Tuning an antibody against SdhE

The target is the FAD assembly factor SdhE from a Rhodospirillaceae bacterium: MGETEEDLRRRLYYQAAHRGMKESDLLLGTFAKVHLPRFDATQLAEFDRLLQLQDRDILYWRLGQEPLPPEHDGPVMRLLLAFTLVAGFSISEKR

The starting antibody Fv, numbered sequentially along each chain, is: VH: EVQLVESGGGLVQPGGSLRLSCAASGFTLSLYLMHWVRQAPGKGLEWVASITTVFGTTSYADSVKGRFTISADTSKNTAYLQMNSLRAEDTAVYYCARNTSLGLDYWGQGTLVTVSS VL: DIQMTQSPSSLSASVGDRVTITCRASQSNPKGVAWYQQKPGKAPKLLIYSASTLHSGVPSRFSGSRSGTDFTLTISSLQPEDFATYYCQQQKGLTVTFGQGTKVEIK

The predicted pose of the binder on its target:
Amino acid sequence: MGETEEDLRRRLYYQAAHRGMKESDLLLGTFAKVHLPRFDATQLAEFDRLLQLQDRDILYWRLGQEPLPPEHDGPVMRLLLAFTLVAGFSISEKR
Amino acid sequence: EVQLVESGGGLVQPGGSLRLSCAASGFTLSLYLMHWVRQAPGKGLEWVASITTVFGTTSYADSVKGRFTISADTSKNTAYLQMNSLRAEDTAVYYCARNTSLGLDYWGQGTLVTVSS
Amino acid sequence: DIQMTQSPSSLSASVGDRVTITCRASQSNPKGVAWYQQKPGKAPKLLIYSASTLHSGVPSRFSGSRSGTDFTLTISSLQPEDFATYYCQQQKGLTVTFGQGTKVEIK
């Protein structure tokens, strides 16, 4: 409510890239870099809620170790679960 | 391009040992489940073992428990299957495969293990 | 332990035929099953995941459906490149189970 969309995208990218766990930083940071510029307001809100979840749970769902709870089943979560991380793809894309 | 390349297969006598390697390229191995799946000549697919490197967990088919050990070296982006106390019924092509919630989406070409006197 | 019962074990069909392969899981799984195609001398190839979602690059003549613990792979109009063995697969945690396979042969 008090954030501009630009400020929201910057905050969400920062939160996605700074999870404190290498695998989560790489997965969520890269996903955010690819998708955040194209997210509409509804998708930004979903991603914001997604980033409040524990990394262990997100990784478990992505790896198919536990079923995705229906309350977390949304378009952005489905994009994340299907997201393919390619070796050599740089998180610091601006280089 | 995602690739999985198995190696280390060959002919071994019963009771012997082999170590299979699965070199991954085009993706970061630690972000995926890795499986070994085998197929005896003319037979169907049989799951052998799985590993998640991020959680440090493994699982094995009952037929190989205590004899086989799955492992990974994330610095080499490579998974391994150490096979001990080999038996004739372990004769198969051994595939490694990558897994997410989308199923086993990439497979290697397989490496043949023949256990015979 | 989860068991996957696949039927038929083999079938003969002509190009253009509609082919249906079924797979029954011994236990319910909200995730559903995946389907794989394997040609002789080659590794399996993922066709369908989550019971009905086509994997990237898979032709639209392939479809999957679910009714409870019964799963179906359908090829609407069989092509020459579709003669292969098909496997259903279910996963619970780290444990993977395959069906016995269905060999689709040219009539």

All structures and changes in binding described here are computed predictions, not experimental observations.

What does heavy-chain S101R do? The serine hydrogen-bonds to the backbone of target R62 through both its backbone and its side chain. The mutant scores about level with the starting design, which remains the baseline. Arginine keeps the backbone bond and lies against target R62 and L81, perhaps making up for the lost hydroxyl bond.

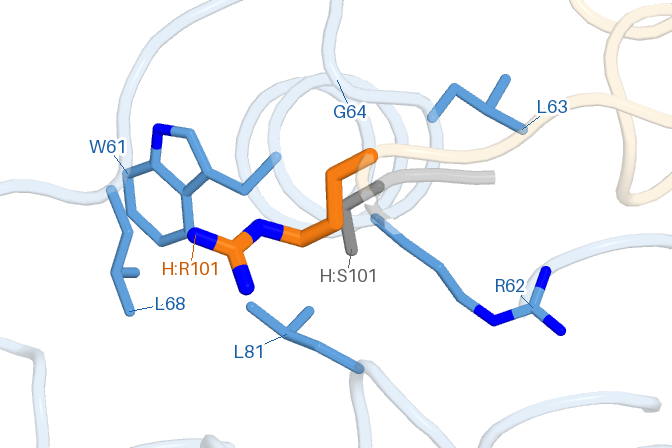
Heavy-chain S101R is shown with the old side chain gray, the new one orange, and target residues including R62 and L81 blue. Dashes in these pictures mark polar contacts in a single prediction; the description keeps to bonds found in a majority of the models.

How does heavy-chain G26A+Y32R+F55L+R98N fare? G26 has a backbone hydrogen bond with target A87, Y32 bonds to target R62, F55 rests on target R56, L59 and Y60, and R98 grazes target T84. The combination scores far below the baseline and is dropped. It cannot be placed reliably on the target, so contacts cannot identify the cause.

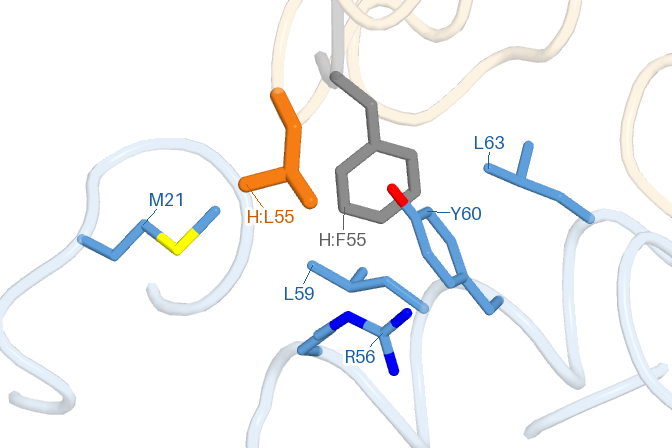
Heavy-chain F55L is shown with target R56, L59 and Y60.

What about heavy-chain S30D+R98H+S101R with light-chain G93W? S30 and R98 brush target E23 and T84 respectively, S101 bonds to target R62, and the G93 backbone bonds to target Q65. This design is predicted to bind much more weakly and is set aside. Its position is uncertain, although S101R was tolerated alone, which casts suspicion on the other mutations or their combination.

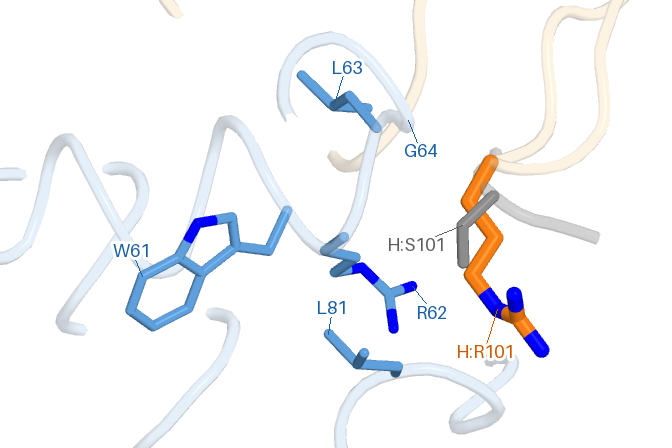
Heavy-chain S101R is shown near target R62, L63 and L81.

What happens with heavy-chain T28F? The threonine contacts only target L26. The mutant is predicted to bind more tightly and becomes the baseline. Phenylalanine keeps that contact and reaches target L85, F89 and I91, probably covering a hydrophobic patch too broad for threonine.

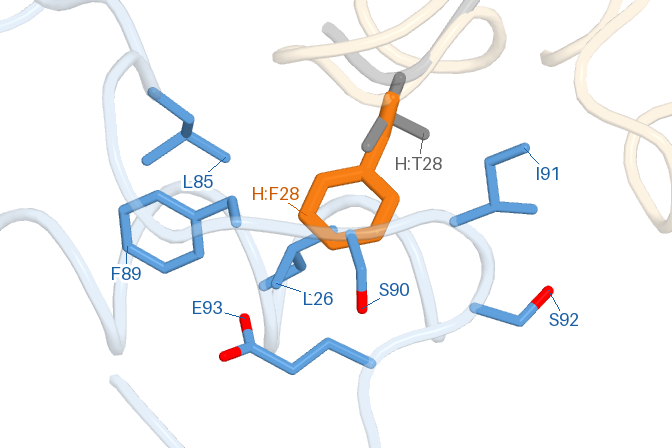
Heavy-chain T28F is shown with target L26, L85, F89 and I91.

How does heavy-chain S101Q compare? The serine still holds the backbone of target R62. The mutant comes out far behind in the prediction, so serine stays. Glutamine retains only the backbone bond, without the packing that may have compensated in arginine's case. Light-chain L94 gains contact with target Q65, but backbone bonds from heavy-chain L31 to target R62 and light-chain G93 to target Q65 disappear.

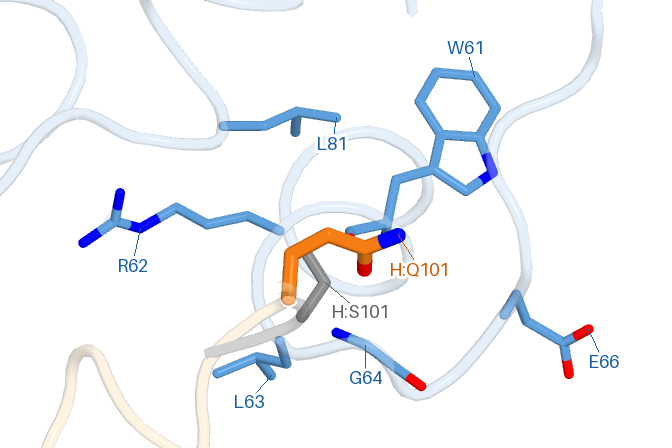
Heavy-chain S101Q is shown beside target W61, R62 and L63.

What follows from heavy-chain F27L+S30I+T100Y+L102V? F27 skims target L85, S30 meets target E23, T100 lightly contacts target R62 and L63, and L102 sits against target A82. The set scores far below the baseline and is discarded. No dependable binding arrangement emerges to explain why.

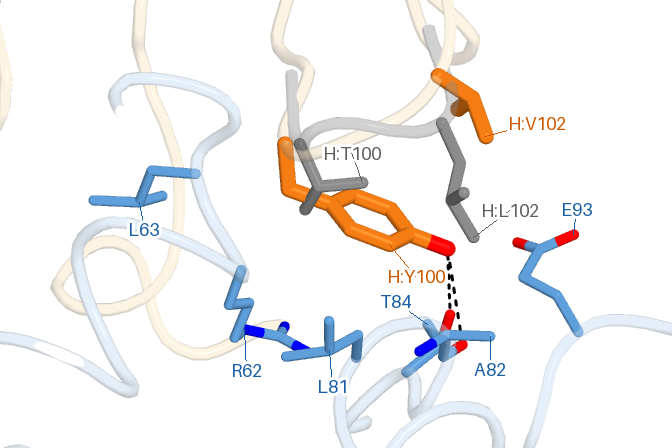
Heavy-chain T100Y+L102V is shown with target R62, L63 and A82.

What does heavy-chain T52S do alongside light-chain G93K? T52 has no lasting target contact, while the G93 backbone bonds to target Q65. The pair comes out ahead in the prediction and joins the baseline. Lysine keeps that bond and adds a salt bridge to target E66, while S52 grazes target L63. Heavy-chain F55 also reaches target L63, and heavy-chain G26 regains its bond with target A87. The charge pairing is a plausible cause, though this round does not isolate it.

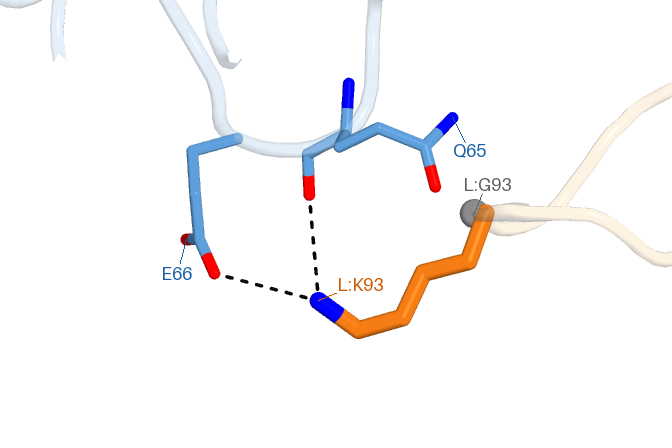
Light-chain G93K is shown with target Q65 and E66.

Where does heavy-chain G26D+L33Y land? G26 bonds to the backbone of target A87, and L33 leans on target L63. The pair is predicted to bind far more weakly and is not kept. The modelled complex is too uncertain to show whether the added charge or the added bulk matters.

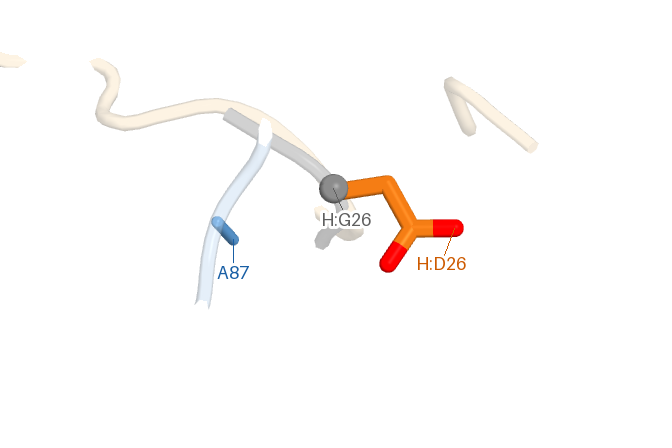
Heavy-chain G26D is shown next to target A87.

What about heavy-chain L102Y with light-chain L94F? The former leucine rests on target A82, and the latter just reaches target Q65. The design scores far below the baseline, so both leucines stay. The rings may crowd the interface, but there is no trustworthy structure to confirm that.

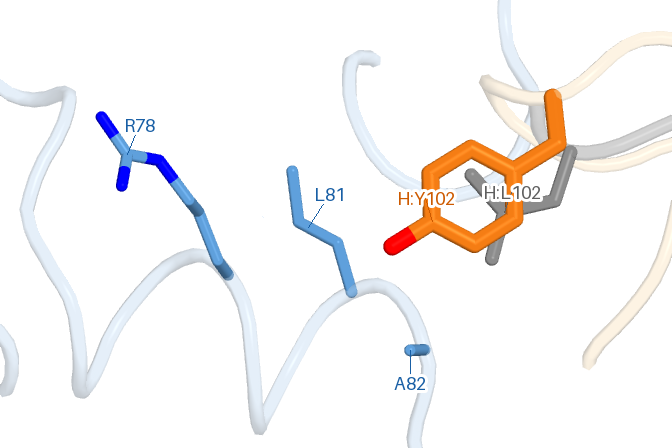
Heavy-chain L102Y is shown with target R78, L81 and A82.

How does heavy-chain T57S+L102I fare with light-chain K93G+L94Q? T57 makes no steady contact, L102 meets target A82, K93 engages target Q65 and E66, and L94 brushes target Q65. The set comes out behind in the prediction and is dropped. Q94 sits closer to target Q65 and some contacts form elsewhere, but the salt bridge vanishes, I102 only skims target A82, and heavy-chain L31 and S101 lose bonds to target R62. Those losses probably outweigh the gains.

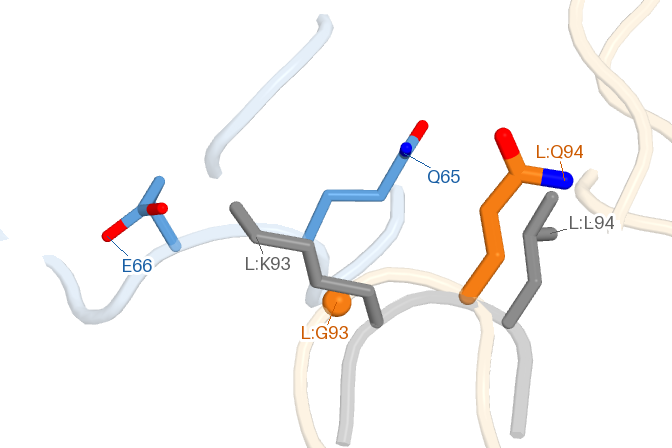
Light-chain K93G+L94Q is shown with target Q65 and E66.

What does the reversal, heavy-chain F28T, do? The ring now covers target L26, L85 and A87. The mutant is predicted to bind more weakly, so phenylalanine stays. Threonine reaches only target L26, and hydrogen bonds rearrange elsewhere. This supports the idea that broad hydrophobic coverage matters here.

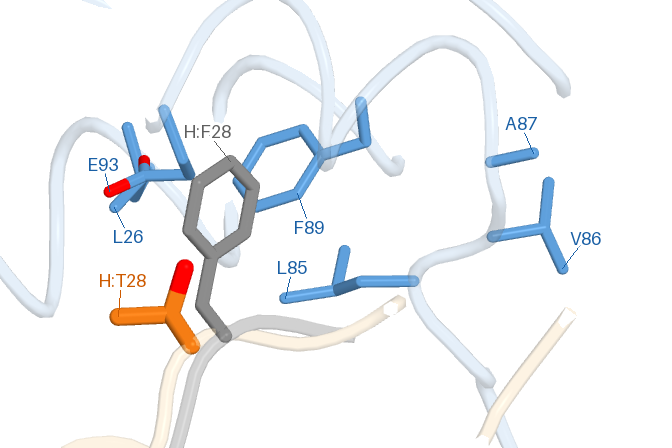
Heavy-chain F28T is shown with target L26, L85 and A87.

What happens with heavy-chain R98Q? The arginine makes only glancing contact with target T84. The mutant scores far below the baseline and is discarded, with no reliable placement on the target. So faint a contact does not explain the result. Arginine may instead support the shape of CDR-H3, which would fit the earlier rounds containing R98N and R98H.

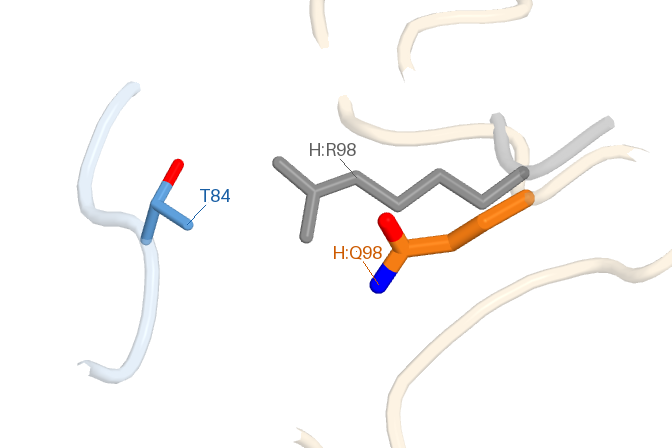
Heavy-chain R98Q is shown beside target T84.

How does heavy-chain G26S+N99S+L102M do with light-chain K31M? G26 bonds to target A87, N99 grazes target L63, L102 contacts target A82, and K31 has no stable target partner. The set is predicted to bind more tightly and becomes the baseline. S26 and S99 preserve the old contacts, M102 spans target L81 and A82, and M31 settles against target G64.

Light-chain P30 also meets target P67, and light-chain Q91 bonds to the backbone of target L63, while heavy-chain L31 and Y32 lose their links to target L27 and R62 respectively. Flexible, nonpolar methionines may fit these surfaces better, but no single mutation can be credited.

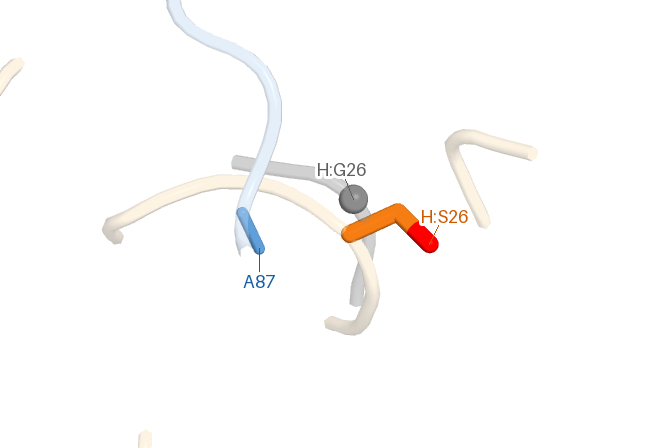
Heavy-chain G26S is shown with target A87.

What comes of heavy-chain V54Y+S99I+S101L with light-chain P30V? In that order, the old residues contact target E23, brush L63, bond to R62 and rest on P67. The set falls far behind in the prediction and is dropped. Y54 shifts to target M21 and L59, I99 still brushes target L63, and V30 loses contact. L101 lies against target R62 and L81 without the hydroxyl bond, much as the tolerated arginine did. Other losses may therefore contribute, including heavy-chain F28's contact with target L85 and heavy-chain L31's bond to target R62.

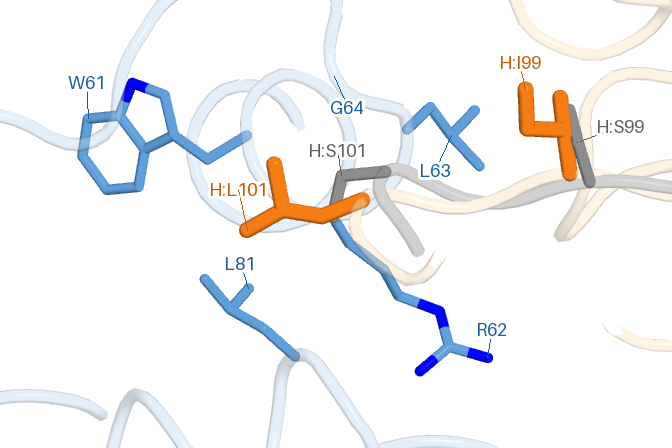
Heavy-chain S99I+S101L is shown with target R62, L63 and L81.

What does heavy-chain L33I change? The leucine lies against target L63. Predicted binding is about the same, and the baseline stands. Isoleucine keeps the contact, suggesting that either aliphatic shape serves, although heavy-chain S26 and light-chain Q91 lose their hydrogen bonds to the target.

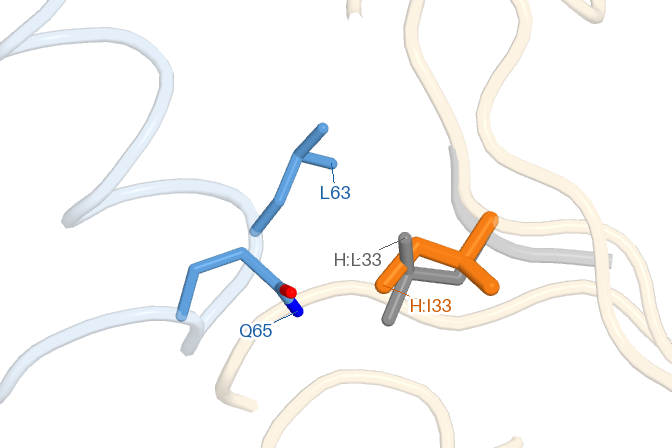
Heavy-chain L33I is shown with target L63 and Q65.

How does heavy-chain L31W compare? The leucine touches target E23 and L85, and its backbone bonds to target R62. The mutant scores level with the baseline and is not adopted. Tryptophan keeps the bond and spreads across target L26, L27, T30, F83 and L85. Heavy-chain S26, F28 and S30 each lose a contact, however, which may cancel the gain.

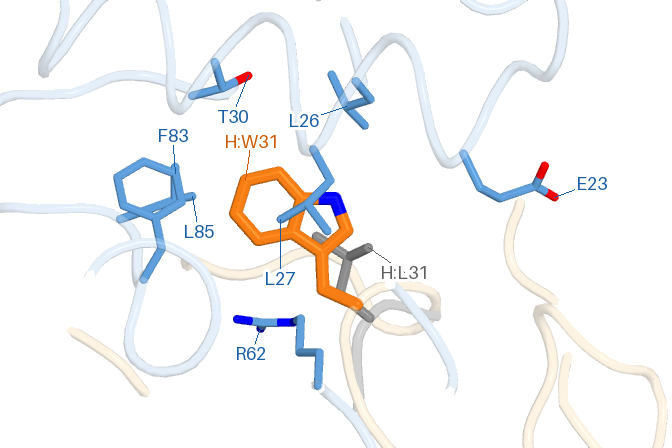
Heavy-chain L31W is shown with target L26, L27, T30, F83 and L85.

What about heavy-chain T100N? The threonine presses against target R62. The mutant is predicted to bind more weakly, so threonine stays. Asparagine only skims target R62, L63 and L81, and heavy-chain L31 and light-chain Q91 lose their bonds to the target. The more polar side chain probably seats the loop less snugly.

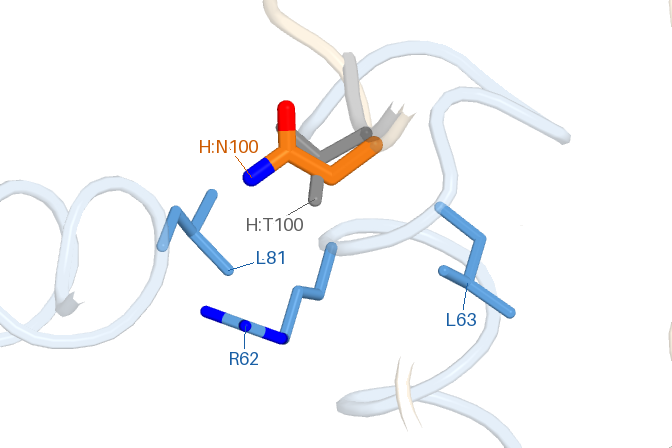
Heavy-chain T100N is shown with target R62, L63 and L81.

Which design is best overall? It carries heavy-chain G26S+T28F+T52S+N99S+L102M and light-chain K31M+G93K. Its interface is modelled with confidence, and it is predicted to bind far more tightly than the start: VH: EVQLVESGGGLVQPGGSLRLSCAASSFFLSLYLMHWVRQAPGKGLEWVASISTVFGTTSYADSVKGRFTISADTSKNTAYLQMNSLRAEDTAVYYCARSTSMGLDYWGQGTLVTVSS VL: DIQMTQSPSSLSASVGDRVTITCRASQSNPMGVAWYQQKPGKAPKLLIYSASTLHSGVPSRFSGSRSGTDFTLTISSLQPEDFATYYCQQQKKLTVTFGQGTKVEIK

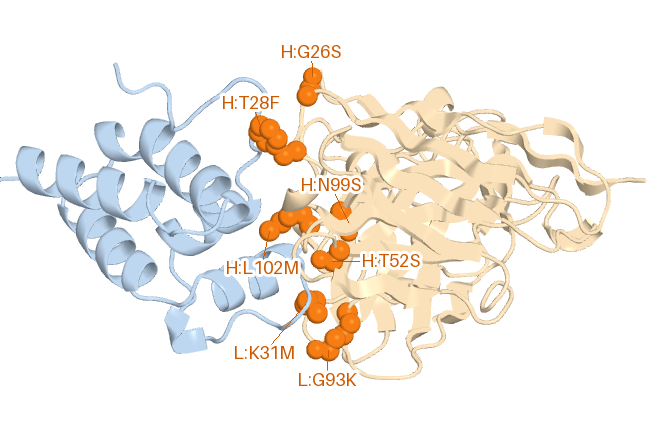
The final complex shows the target in pale blue, the binder in pale orange, and the changed side chains as orange spheres.

What does this target want from a binder? The predictions favor hydrogen bonds around target R62, surrounded by nonpolar packing. On the heavy chain, that means serine at 101, threonine at 100 and the backbone of 31 engaging target R62. They also favor phenylalanine at 28 over target L26 and L85, and an aliphatic residue at 33 against target L63. Supported only by combined mutations are heavy-chain F55 against target L59 and Y60, methionines at heavy-chain 102 and light-chain 31, and a positive charge at light-chain 93 facing target E66.

The predictions argue against replacing heavy-chain R98, shrinking heavy-chain F28 to threonine, or introducing heavy-chain T100N or S101Q. Aromatic residues at heavy-chain 33, 54, 100 and 102 or light-chain 93 and 94 call for caution, since each appears only in a combination that scores far below its baseline.